Researcher: The target is an AlpA family phage regulatory protein from Vibrio: MNTGNQMITNTGTTIEPLTITTREVLETTGFSRSTLTRQEANNGFPKATVARGMYSRKAVYDWLRENGLM
The starting antibody Fv, numbered sequentially along each chain, is: VH: QVQLVESGGGVVQPGRSLRLSCAASGFTVSYSMMHWVRQAPGKGLEWVAVMEFDPDKKDYVDSVKGRFTISRDNSKNTLYLQMNRLRAEDTAVYYCARSVISSDSDNIGKLTFSMDVWGQGTTVTVSS VL: DIQMTQSPSSLSASVGDRVTITCRASQGINNKLGWYQQKPGKAPKRLIYAADFLQSGVPSRFSGSGSGTEFTLTISSVQPEDFVTYYCLQSKSLPLTFGGGTKVEIK

Modeller: All structures and binding effects here are computed estimates, untested by experiment.

Researcher: The first round is heavy Pro55→Gly + Ile101→Asp + Asp106→Pro. The old residues pack against target Glu16, Leu69 and Arg38 respectively, and Asp106 has a backbone hydrogen bond to target Asn43. Should this bind worse than the starting design?

Modeller: Yes, it is predicted to, so we keep the start. No reliable pose emerges. A charge beside a leucine or a proline stiffening CDR-H3 could each be responsible.

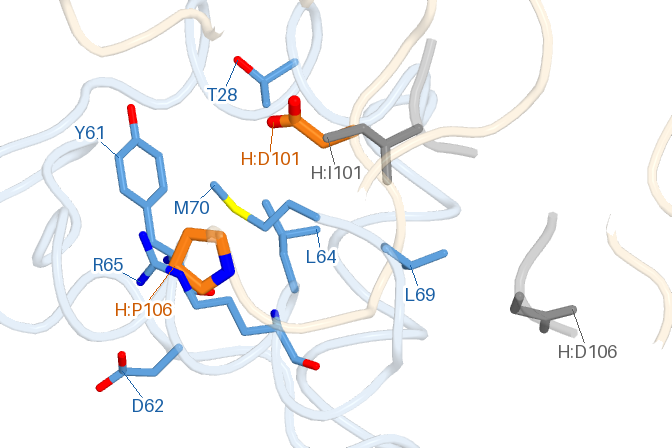
Heavy Ile101→Asp + Asp106→Pro overlaid on the earlier pose, with old side chains gray, new ones orange, and target residues, including Tyr61, Arg65 and Leu69, blue. Each close-up shows one of several predicted models, with close polar atoms joined by dashes; the discussion ignores those that don't recur across predictions.

Researcher: How does heavy Pro55→Gly fare alone, replacing the CDR-H2 proline that rests on target Glu16?

Modeller: Better in the predictions, and it becomes the incumbent. Glycine only grazes Glu16, but heavy Thr28 gains a hydrogen bond to target Glu27, and heavy Val100 meets target Gly30. Removing proline's constraint may let the loops settle.

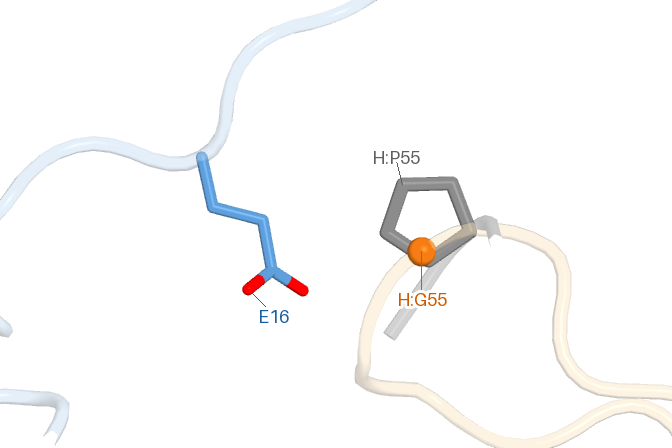
Heavy Pro55→Gly beside target Glu16.

Researcher: Heavy Met33 brushes target Leu69, while heavy Ile101 packs on target Thr29 and Phe31 and hydrogen-bonds to Thr29, backbone to backbone. Does heavy Met33→Ile + Ile101→Gln make a better binder?

Modeller: No, a far worse one by prediction, with no dependable placement. Polar glutamine may suit that hydrophobic patch poorly, though the effects are inseparable.

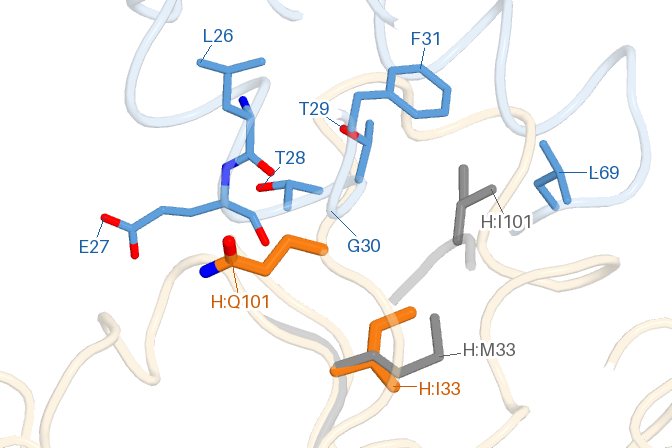
Heavy Met33→Ile + Ile101→Gln overlaid on the earlier pose, near target Thr29, Phe31 and Leu69.

Researcher: What is heavy Gly55→Ile likely to do, given glycine's faint contact with target Glu16?

Modeller: Likely nothing to predicted binding, so glycine stays. Isoleucine packs against target Gln6 and Glu16, and heavy Phe53 gains a backbone hydrogen bond to target Asn5. This stretch of target may be too flexible to reward extra contact.

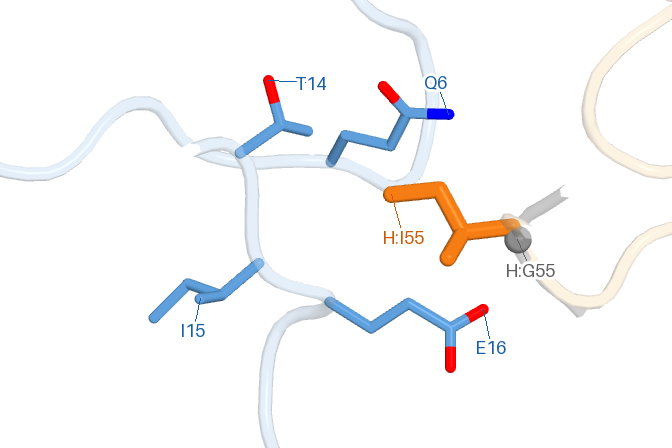
Heavy Gly55→Ile with target Gln6, Thr14, Ile15 and Glu16.

Researcher: Heavy Val100 lies against target Thr29 and Gly30, and heavy Ile108 against target Asn43, Trp63 and Asn67. Tell me what heavy Val100→Ile + Ile108→Phe does to affinity.

Modeller: It leaves computed affinity about unchanged, and the incumbent stands. Ile100 keeps the same partners, while Phe108 lies along target Arg38, Gln39, Asn42 and Asn43. Gains and losses may cancel: heavy Leu111 reaches target Trp63, but heavy Ser105 and Asp106 lose backbone hydrogen bonds.

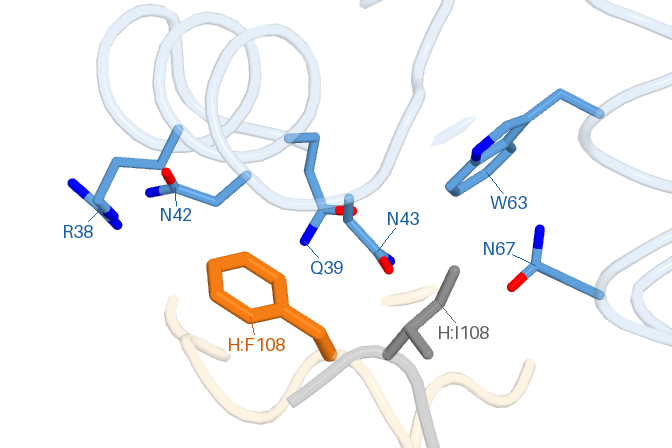
Heavy Ile108→Phe among target Arg38, Gln39, Asn42, Asn43 and Trp63.

Researcher: Next is heavy Thr28→Asn + Met33→Ile + Asp106→Gln. Thr28 hydrogen-bonds to target Glu27, Met33 grazes target Leu69, and Asp106 forms a salt bridge with target Arg38. Should binding weaken?

Modeller: Yes, greatly in the model, which cannot place the binder with confidence. Neutral glutamine cannot keep the salt bridge, a plausible cost among three simultaneous changes.

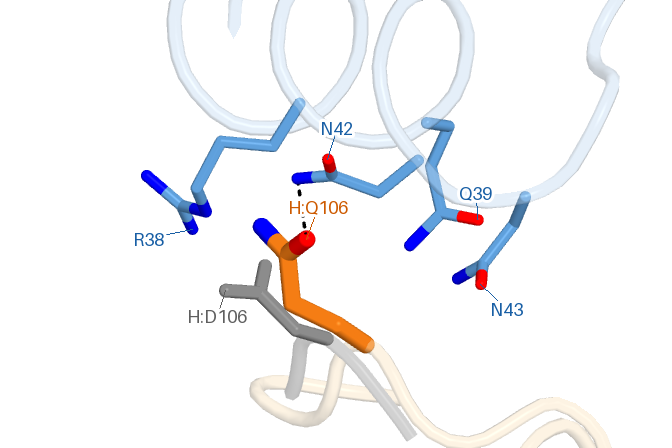
Heavy Asp106→Gln near target Arg38 and Asn43.

Researcher: How does heavy Thr28→Tyr + Val100→Ser + Ile108→Val fare? The originals meet target Glu27, Thr29 and Gly30, and the Trp63 patch, respectively.

Modeller: Far worse, as predicted, and its pose is uncertain. Tyrosine may not reproduce threonine's short-range hydrogen bond, and the other two substitutions shed hydrophobic surface.

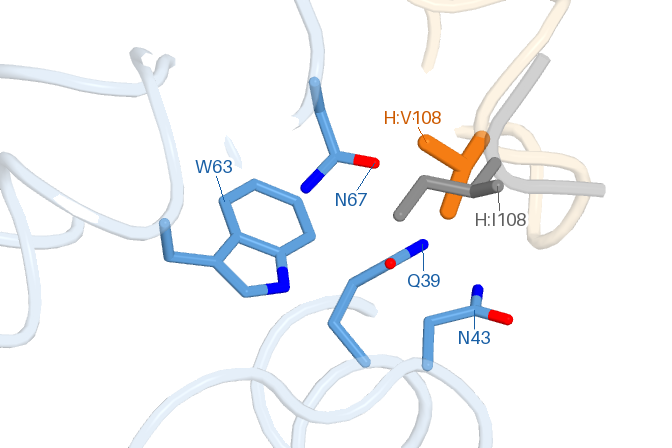
Heavy Ile108→Val near target Asn43, Trp63 and Asn67.

Researcher: Does heavy Ile101→Leu improve on isoleucine's fit against target Thr29 and Phe31?

Modeller: No, predicted binding is about the same, so isoleucine stays. Leucine keeps that packing and the backbone bond to Thr29, and also reaches target Leu69. Either aliphatic shape seems acceptable.

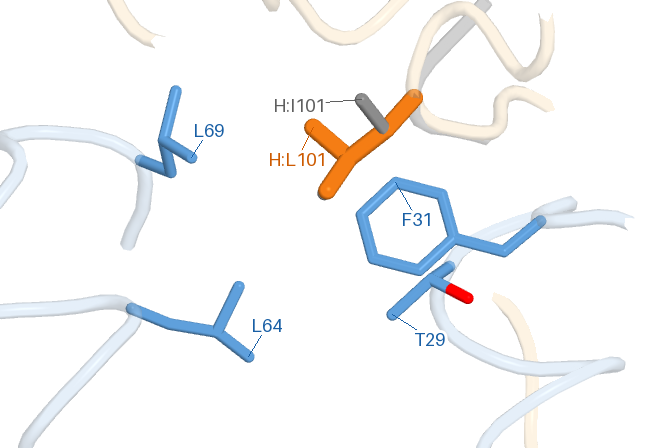
Heavy Ile101→Leu with target Thr29, Phe31 and Leu69.

Researcher: What is heavy Phe27→Tyr + Ile108→Arg + Phe113→Leu likely to do? Phe27 skims target Glu27, Ile108 sits on the target's Trp63 patch, and Phe113 packs against target Leu69.

Modeller: Likely diminish binding sharply; the prediction offers no trustworthy pose. Arginine could be repelled by target Arg38, and leucine may cover Leu69 less well, but neither is isolated.

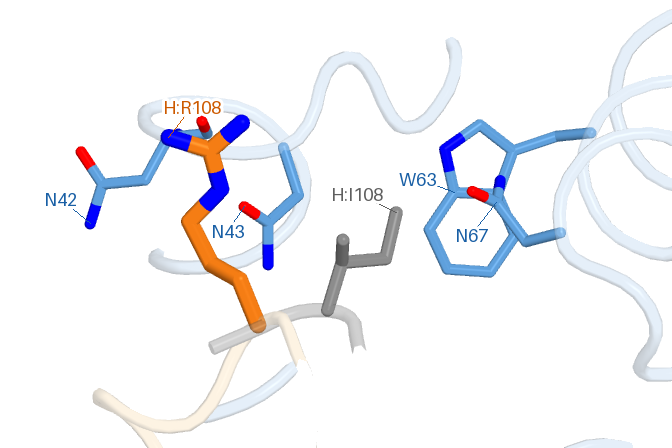
Heavy Ile108→Arg overlaid on the earlier pose, near target Asn43, Trp63 and Asn67.

Researcher: Tell me what heavy Phe113→Trp does to affinity, replacing that ring against target Leu69.

Modeller: It raises predicted affinity and becomes the incumbent. Tryptophan keeps the packing and adds a hydrogen bond to the Leu69 backbone, while heavy Ile101 also reaches Leu69. The indole NH, which phenylalanine lacks, probably helps anchor the target's tail.

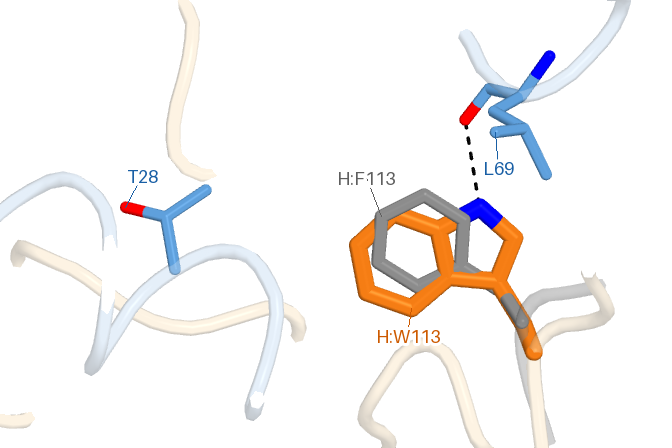
Heavy Phe113→Trp with target Thr28 and Leu69.

Researcher: Light Lys32, in CDR-L1, has no consistent target contact. Should light Lys32→Arg bind worse than the incumbent?

Modeller: No, about the same in the model, and lysine stays. Arginine hydrogen-bonds to the backbone of target Asn67 and Gly68, but those bonds may only repay the cost of displacing water.

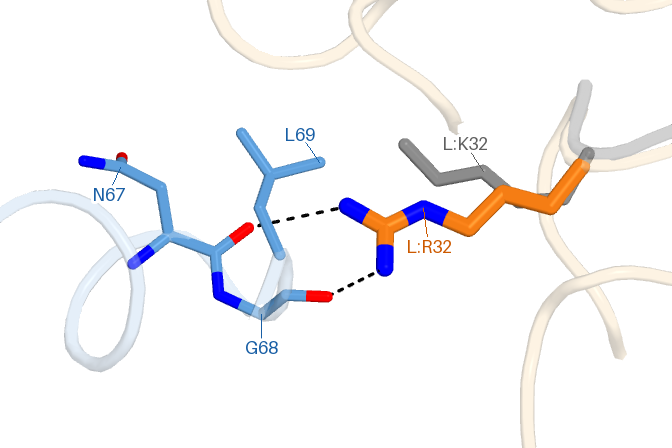
Light Lys32→Arg with target Asn67, Gly68 and Leu69.

Researcher: How does heavy Asp54→Ser + Gly55→Ile fare? Asp54 packs on target Tyr61 and Met70 and pairs with target Arg65, but lies near the like charge of target Glu16. Gly55 has a backbone hydrogen bond to Glu16.

Modeller: It is predicted to fare better, and we carry both forward. Ser54 hydrogen-bonds to Glu16, and Ile55 packs along target Gln6 and Thr14 through Glu16. Since isoleucine alone was neutral earlier, relieving the repulsion plausibly matters, even at the cost of a salt bridge.

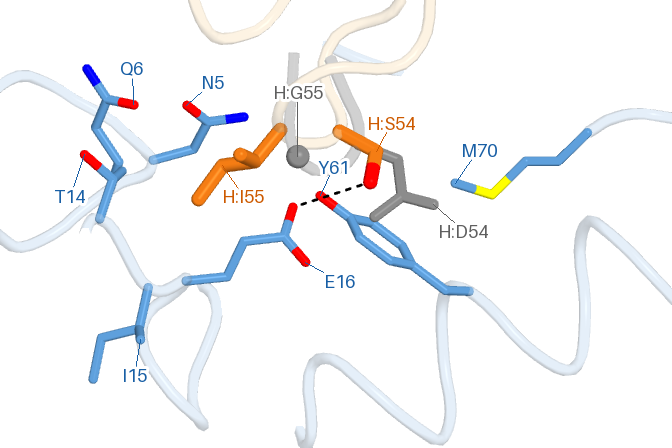
Heavy Asp54→Ser + Gly55→Ile with target Gln6, Thr14, Ile15, Glu16 and Tyr61.

Researcher: Does heavy Glu52→Met + heavy Thr112→Ser + light Lys32→Arg make a better binder? Glu52 only brushes target Met70, and the other two brush target Leu69.

Modeller: Yes, by prediction, and all three join the incumbent. Met52 packs against Met70, Arg32 bonds to the backbone of target Asn67 and Gly68, and Ser112 remains marginal. The pose shifts, and heavy Ser54 loses its bond to target Glu16. Replacing a charge with a hydrophobe beside Met70 may help, but the credit cannot be divided.

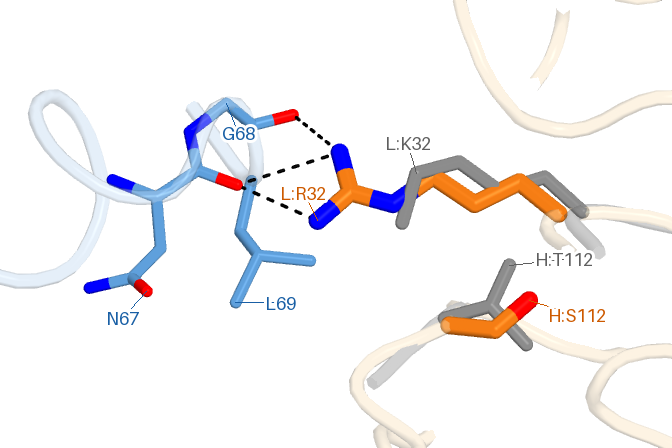
Light Lys32→Arg + heavy Thr112→Ser near target Asn67, Gly68 and Leu69.

Researcher: What is heavy Tyr31→Met + heavy Ser112→Ile + light Arg32→Ser likely to do? Tyr31 packs on target Glu24 and Glu27, Ser112 skims target Leu69, and Arg32 holds the target's tail backbone.

Modeller: Likely diminish modelled binding, so the incumbent stands. Met31 keeps the backbone bonds to target Thr28 but trades Glu27 for target Ile20. Ile112 adds little, and Ser32 appears too short to reach the tail. Either lost contact could matter.

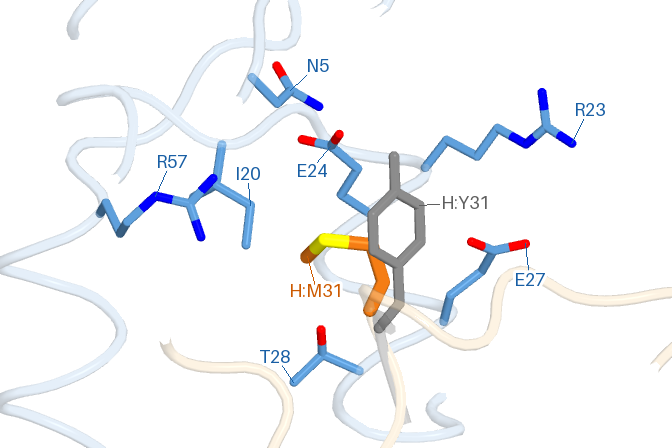
Heavy Tyr31→Met with target Ile20, Glu24, Glu27 and Thr28.

Researcher: Tell me what heavy Met33→Val + Ser105→Asn + Trp113→Leu does to affinity. Met33 grazes target Leu69, Ser105 grazes target Thr35, and Trp113 both packs on and hydrogen-bonds to Leu69.

Modeller: It lowers predicted affinity greatly. The pose moves, Val33 loses steady contact, and Leu113 hardly reaches Leu69. Asn105 bonds to target Arg38, but heavy Asp106 loses its salt bridge there. Losing the indole is a likely contributor, given its earlier benefit.

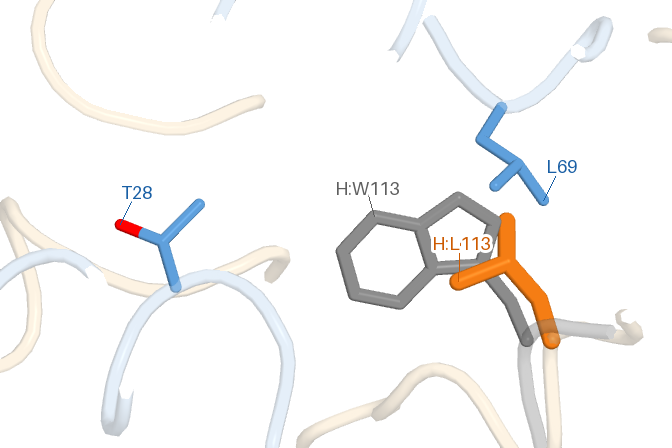
Heavy Trp113→Leu with target Thr28 and Leu69.

Researcher: Consider heavy Phe53→Leu + heavy Ile55→His + light Arg32→Leu. Phe53 packs on target Thr28, Tyr61, Leu64 and Met70, Ile55 now on Tyr61 and Met70, and Arg32 bonds to the tail backbone. Should this bind worse?

Modeller: Yes, far worse in the prediction. The binder shifts, Leu53 misses Leu64, His55 turns to target Glu16, and Leu32 makes no lasting contact. Heavy Met52 also leaves Met70, suggesting that the hydrophobic cluster loosens.

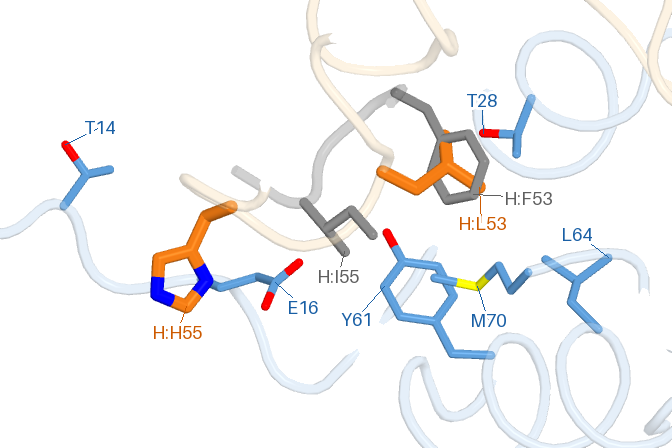
Heavy Phe53→Leu + Ile55→His with target Glu16, Tyr61, Leu64 and Met70.

Researcher: Which design is best overall?

Modeller: The incumbent from round thirteen, predicted to bind far better than the start, with a confidently modelled interface. It carries heavy Met52, Ser54, Ile55, Ser112 and Trp113, plus light Arg32: VH: QVQLVESGGGVVQPGRSLRLSCAASGFTVSYSMMHWVRQAPGKGLEWVAVMMFSIDKKDYVDSVKGRFTISRDNSKNTLYLQMNRLRAEDTAVYYCARSVISSDSDNIGKLSWSMDVWGQGTTVTVSS VL: DIQMTQSPSSLSASVGDRVTITCRASQGINNRLGWYQQKPGKAPKRLIYAADFLQSGVPSRFSGSGSGTEFTLTISSVQPEDFVTYYCLQSKSLPLTFGGGTKVEIK

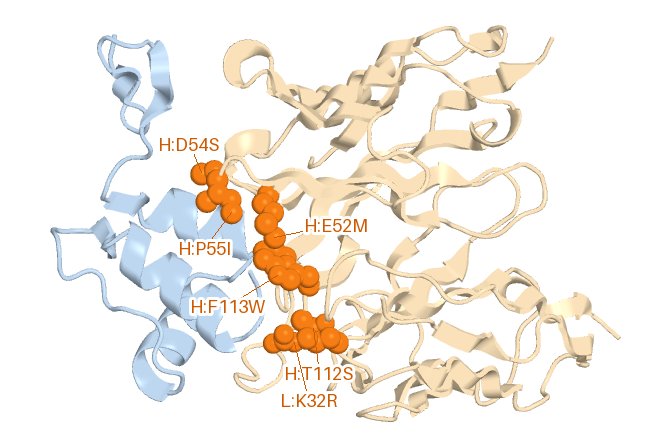
The final complex, with the target pale blue, the binder pale orange, and side chains differing from the start as orange spheres.

Researcher: What does this target want from a binder?

Modeller: The predictions favor hydrophobic cover around its tail: heavy Met52, Phe53 and Ile55 around target Met70, isoleucine or leucine at heavy 101 against target Phe31 and Leu69, heavy Leu111 on target Trp63, and heavy Trp113 packing on Leu69 while bonding to its backbone. Heavy 100 and 108 accept somewhat larger hydrophobes.

Polar partners surround this core. Heavy Thr28 bonds to target Arg23 and Glu27, with heavy Tyr31 packed alongside. Heavy Ser54 bonds to target Glu24, heavy Asp106 pairs with target Arg38, and light Arg32 reaches the tail backbone.

The predictions disfavor proline at heavy 55. Less certainly, since these changes came in groups, they argue against acids at heavy 52 and 54, polar residues at heavy 101, smaller side chains at heavy 53 and 113, and replacing heavy Thr28, Met33 or Asp106.